Mutations in a minibinder against a methyltransferase type 12 domain-containing protein

The target is a bacterial methyltransferase type 12 domain-containing protein.

Target sequence: MSAETAHREEVGGLWDAVGELQLSFLRVHGLTPGMKLLDMGCGSLRGGVRFVAFLDPDHYFGIDSNPALLDAGYDVEIAARGLQPRLPRANLLQDDTFAARRFGVTFDMAVAVSLFSHLPWNSIRRCLAEVALVLPPGASFFASYFESPAEPPAATTWIQEPGGITTWIDRDPFHYRPADLAACAGGLPWRFERIGDWGHPRAQRMARFVRLAD

Starting binder sequence: GEEEEEEEEERVEEILRGVDPARLRRIEELYREVEREAASGDDAALERAYAAFVRELMALSRLLARRGEEVLLFQLFTYWFRLMRRKAEEEQ

This is the structural model for those sequences.
Amino acid sequence: MSAETAHREEVGGLWDAVGELQLSFLRVHGLTPGMKLLDMGCGSLRGGVRFVAFLDPDHYFGIDSNPALLDAGYDVEIAARGLQPRLPRANLLQDDTFAARRFGVTFDMAVAVSLFSHLPWNSIRRCLAEVALVLPPGASFFASYFESPAEPPAATTWIQEPGGITTWIDRDPFHYRPADLAACAGGLPWRFERIGDWGHPRAQRMARFVRLAD
Amino acid sequence: GEEEEEEEEERVEEILRGVDPARLRRIEELYREVEREAASGDDAALERAYAAFVRELMALSRLLARRGEEVLLFQLFTYWFRLMRRKAEEEQ
């Protein structure tokens, strides 16, 4: 066991489990190998290595603002699995404006796991606007988030269970009510659906945004 | 929708009737360990319990696939989540 992977073996059970959960979730919701997938906020490719193995070659695309995470995902995780022939490096884009249109590709599905918990409301709205440009009507964008109680007024702070993480209305890590996410989609070609619990170990909830006709 | 989810749960339940009951009991025990550790505040213990539970579900999914039954990890998650909630309600 190399030093580069020893950390994953001790904590990597969770890393692997959450990665497998993401793939299984999307497959239940219609992901097939022939589809093109946009992974917004892909990080070091925890889900990405599984998506790359499942999807046809050149069908996985990832965006993250952190180039060190992208390099780790590609140079360590993809390489360790021999998956480079399936993933062109150009399909991993460093960008902090959600500009998936830069790929020049239309996607069949999009996902953002543990991204919205780092984004203020206006950034989520920009993300939704950008993803709408690259998904056709009927396609789904799935996004996980920390959920706060639905009743007004919106909680300033909330203690998430399990794990006891404090989340905030106005700073990272953010929480949102389902109504807040629905409002984020207002005036954009999206229909918000709350999926809810999807088995995340910290109980982040899942949202589905269904692309509407323009 | 909910109707499709109920139909899928029934399909999974039927398939699981052919699985060794000892394995199903072990998965249930692992689910309960996840619940205990989620309440404990010990993050490392929770992570280990969650990984063990998922590992068993993945092993079950692979076993079922070898028998020609496709049941994905998320479907097994959903099955146990619903089963264990029903059991908790009955114990009240």

None of these binders has been made or tested, and all structures and binding effects are computed predictions.

Trial 1. What does L72H, in the binder loop before helix 4, do to the interaction with the target?

Result: It is predicted to loosen the interaction. L72 rests against target R27, whereas the histidine variant cannot be placed reliably on the target. Leucine may suit the hydrocarbon stretch of the arginine side chain better than a polar ring does. The starting design remains the reference, meaning the best design so far and the one on which the next mutation is made.

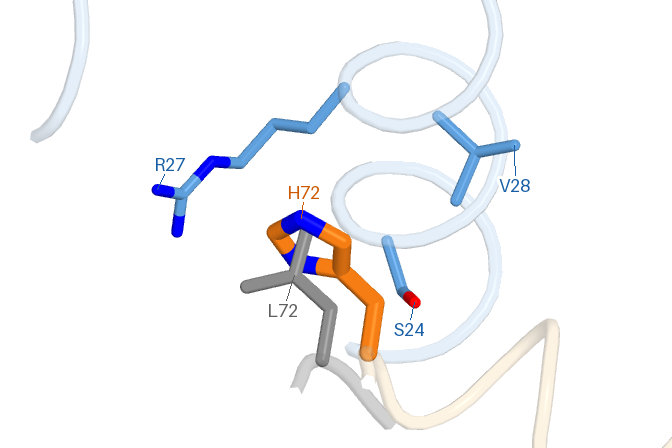
L72H beside target S24, R27 and V28, with the old side chain in gray, the new one in orange and target residues in blue. The close-ups each come from a single predicted structure, whose polar contacts are dashed; the text goes by what most predictions agree on, which may be fewer bonds.

Trial 2. Which binds the target more tightly, the reference or a variant with L72T at the same loop position?

Result: The reference does, in the prediction. With threonine replacing the leucine that lies against target R27, no dependable binding arrangement emerges. Threonine is shorter and more polar, so it probably offers too little nonpolar surface here. L72 stays.

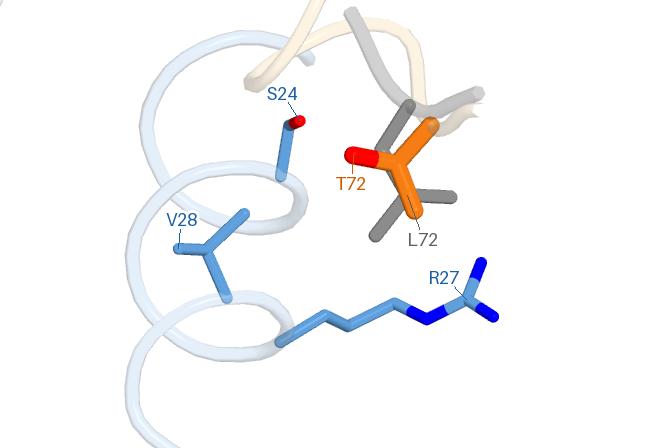
L72T, with the variant overlaid on the earlier design's pose, near target S24, R27 and V28.

Trial 3. Is the T78R variant, altered in binder helix 4, a weaker or stronger partner for the target?

Result: Much stronger, according to the prediction. T78 has no steady contact with the target, and R78 only grazes target V28. So small a change in contacts does not explain so large a gain. T78R is carried forward in the new reference.

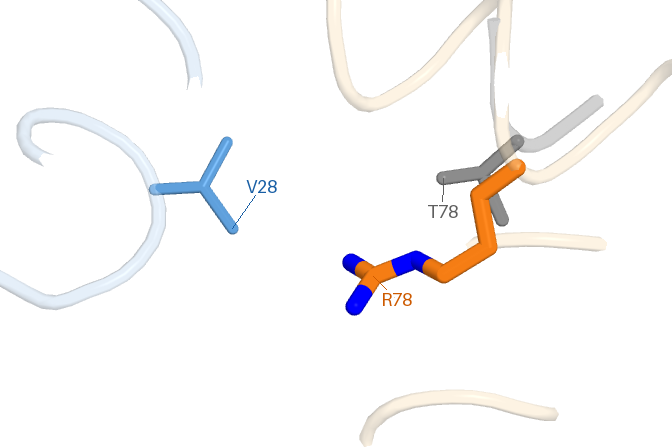
T78R shown with target V28.

Trial 4. How does V54F, in binder helix 3, affect the interaction?

Result: It tightens the modelled interaction. Valine touches target A17, while phenylalanine reaches both A17 and L21, suggesting that the larger ring covers this nonpolar patch more fully. Elsewhere, binder L46 gains contact with target P162 and binder F81 with target D197. Binder Y50 loses its contact with target A17, and binder L73 its backbone hydrogen bond to target S24. V54F joins the reference.

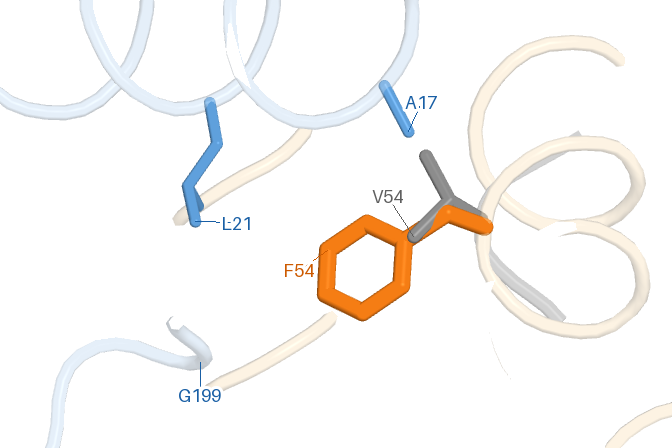
V54F shown with target A17, L21 and G199.

Trial 5. Compare the reference with the L73K variant, changed at the start of binder helix 4: which binds more tightly?

Result: The reference, by a wide predicted margin. L73 lies against target E20. Lysine might seem a natural partner for that acidic residue, yet the variant has no trustworthy position on the target. The site probably values leucine's shape and nonpolar surface more than an opposite charge. The mutation is dropped.

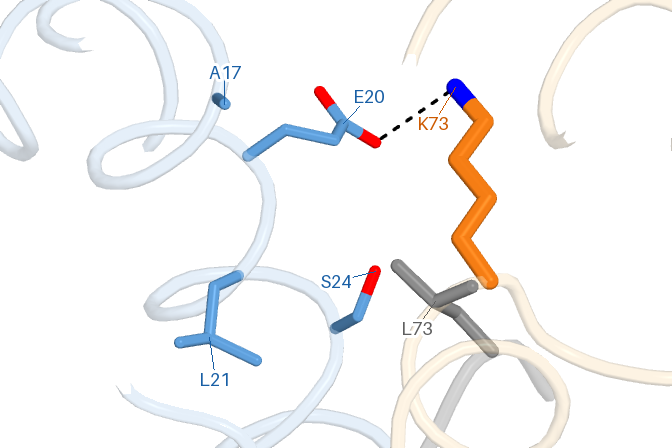
L73K shown with target A17, E20, L21 and S24.

Trial 6. Does F77Y, in helix 4, make the binder a weaker or stronger partner?

Result: Stronger, the prediction suggests. F77 sits against target W198 and G199. Tyrosine keeps those contacts and also touches and hydrogen bonds to target D197, which binder F81 no longer contacts. The added hydroxyl seems to supply a polar link without sacrificing the ring's packing. F77Y becomes part of the reference.

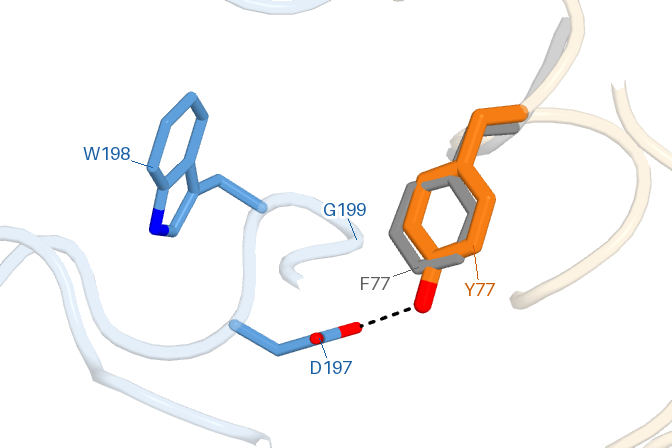
F77Y shown with target D197, W198 and G199.

Trial 7. What does Y77H, at that same binder position, do to the interaction?

Result: It is expected to loosen it. Histidine keeps only the contact with target G199, giving up the hydrogen bond to D197 and the packing against D197 and W198. Although histidine can form hydrogen bonds, its smaller ring is probably too short to span this target loop. Y77 is retained.

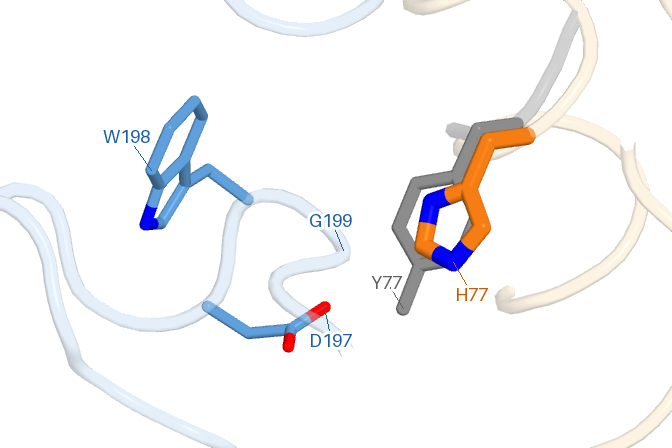
Y77H shown with target D197, W198 and G199.

Trial 8. Which holds the target more tightly, the reference or the variant with L46W in binder helix 3?

Result: The L46W variant, as modelled. Leucine touches target P162, while tryptophan lies against both P162 and P201 and hydrogen bonds to the P201 backbone. Aromatic rings often stack well on proline, and the indole NH can donate to a backbone carbonyl, so both features may contribute. L46W is added to the reference.

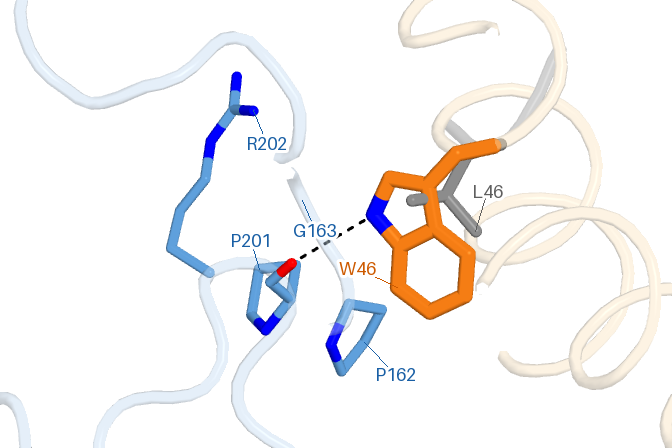
L46W shown with target P162, G163, P201 and R202.

Trial 9. Is the E70Y variant, altered in the binder loop before helix 4, a weaker or stronger partner?

Result: It is predicted to be far weaker. E70 forms a salt bridge with target R27, which neutral tyrosine cannot do, and the variant yields no reliable model of the complex. The charge pair may help hold this loop against the target helix. E70 stays.

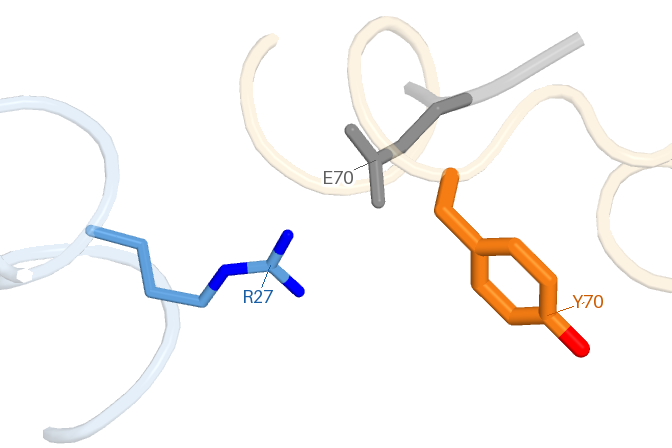
E70Y, with the variant overlaid on the earlier design's pose, near target R27.

Trial 10. What effect does L72Q, in the same binder loop, have on the interaction?

Result: It greatly loosens the computed interaction. Glutamine still touches target R27 and also reaches V28, but binder E70 loses its salt bridge to R27 and binder L73 its contact with target L21. An added contact can thus come with losses next door. Taken with histidine and threonine, this suggests that polar side chains support the loop less well than leucine. The reference is unchanged.

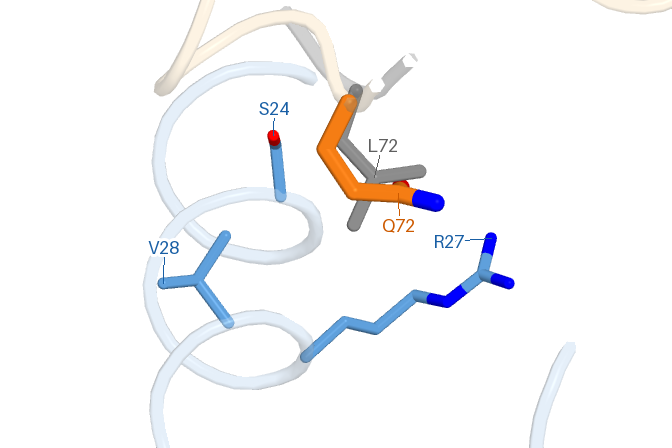
L72Q shown with target S24, R27 and V28.

Trial 11. Set the Y77R variant, changed in binder helix 4, beside the reference: which binds more tightly?

Result: The reference is predicted to. Arginine replaces tyrosine's hydrogen bond to target D197 with a salt bridge and still touches G199, but the packing against D197 and W198 disappears. Elsewhere, binder A51 gains contact with target L14, while binder D43 loses its salt bridge to target R202. The new charge pair apparently does not repay these losses, and Y77 is kept.

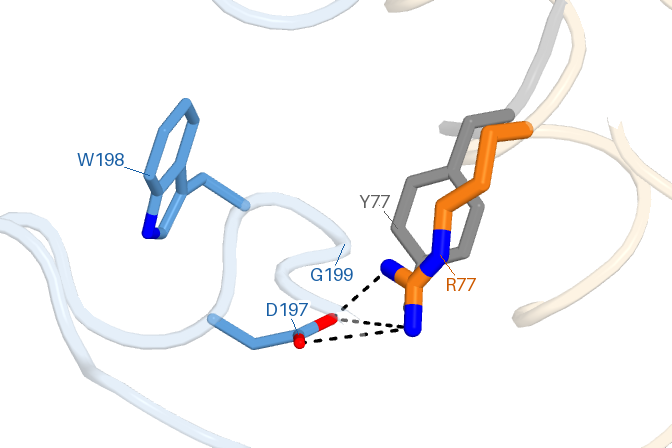
Y77R shown with target D197, W198 and G199.

Trial 12. With M58V in helix 3, is the binder a weaker or stronger partner?

Result: Much weaker, by prediction. Methionine spans target A17 and E20, whereas valine touches only E20. New contacts from binder A51 to target L14 and from binder L72 to target V28 do not rescue the variant. Valine probably lacks the reach of the long, flexible methionine, and its branching near the backbone is also less suited to a helix. M58 remains.

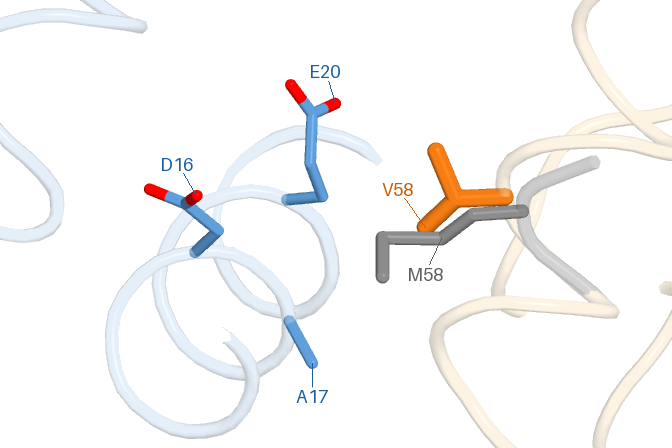
M58V shown with target D16, A17 and E20.

Trial 13. What does F54W, in binder helix 3, do to the interaction?

Result: It loosens the predicted interaction. In the current reference, F54 contacts target A17 and G199, and tryptophan adds L21. Binder L72 gains contact with target V28, and binder L73 regains its backbone hydrogen bond to target S24. However, L73 loses target L21, and the salt bridge from binder E70 to target R27 breaks. Since phenylalanine outperforms valine as well, this site seems to have a preferred size, beyond which the ring disturbs its neighbors. F54 is kept.

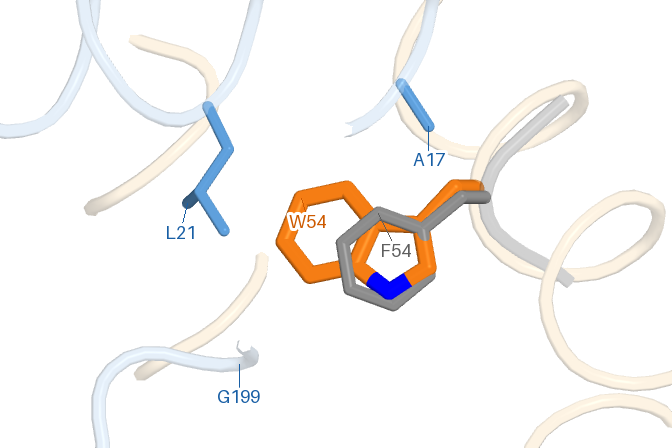
F54W shown with target A17, L21 and G199.

Trial 14. Which is the tighter binder, the variant with A38W in binder helix 2 or the reference?

Result: The reference, and the computed gap is large. Alanine only brushes target P162, while tryptophan lies against both E161 and P162. These added contacts do not account for the decline, though the bulky ring may be hard to accommodate beside this target loop. The mutation is not carried forward.

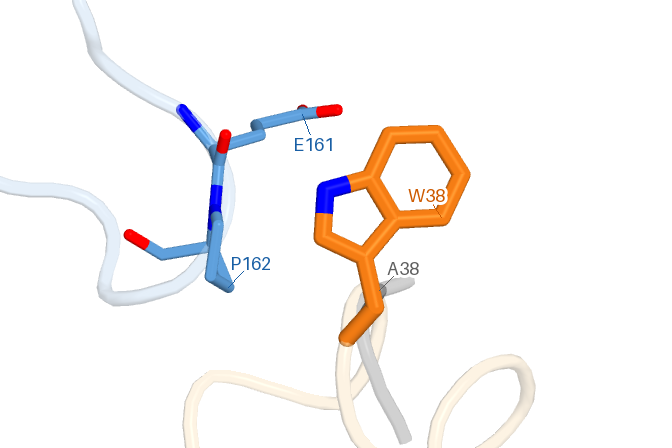
A38W shown with target E161 and P162.

Trial 15. Is the Y77F variant, which restores the original residue in binder helix 4, a weaker or stronger partner?

Result: Weaker, the prediction indicates. Phenylalanine keeps the contacts with target W198 and G199 but neither touches nor hydrogen bonds to D197. The two side chains differ only by a hydroxyl, which supports the inference that this group is behind tyrosine's advantage. Y77 stays.

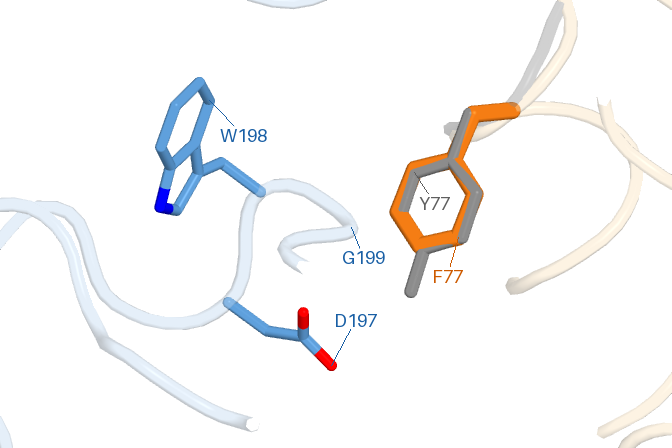
Y77F shown with target D197, W198 and G199.

The best design overall is the reference established in trial 8. It carries L46W, V54F, F77Y and T78R, has a confidently modelled interface, and is predicted to bind far better than the starting design.

Final binder sequence: GEEEEEEEEERVEEILRGVDPARLRRIEELYREVEREAASGDDAAWERAYAAFFRELMALSRLLARRGEEVLLFQLYRYWFRLMRRKAEEEQ

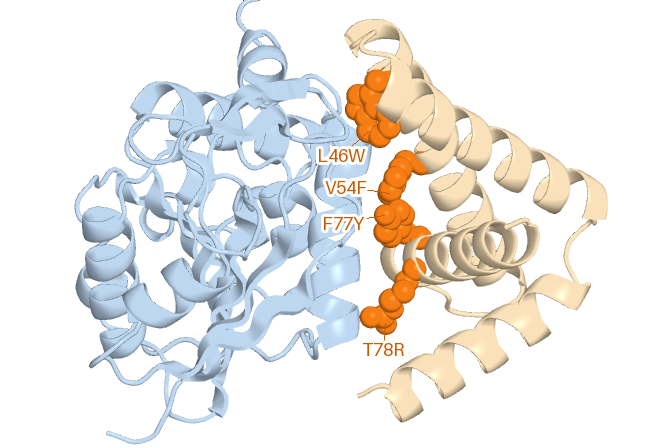
The whole final complex, with the target in pale blue, the binder in pale orange and the side chains that differ from the start as orange spheres.

Against this target, the predictions favor aromatic side chains sized to their sites, especially those that also offer a hydrogen bond. On the binder, that means tryptophan at 46 against target P162 and P201, phenylalanine at 54 against target A17 and G199, and tyrosine at 77 along target D197 to G199. They also favor a long nonpolar methionine at 58, leucines at 72 and 73, and an acidic residue at 70 to pair with target R27. Arginine at 78 is strongly preferred to threonine, for reasons the contacts leave open.

Other binder positions carry the modelled interface but are not varied in these trials. D43 and E47 pair with target R202. Y50 lies against target L14, H200 and P201 and hydrogen bonds to the G199 backbone. F74 nestles among target L21, S24, F25, V28 and W198, and binder Q75 touches target V28.

The predictions argue against polar or charged replacements for the binder's leucines at 72 and 73, against tyrosine at 70 or valine at 58, and against tryptophan at 38 or 54. At 77, they disfavor giving up either the ring's packing or the hydroxyl's hydrogen bond.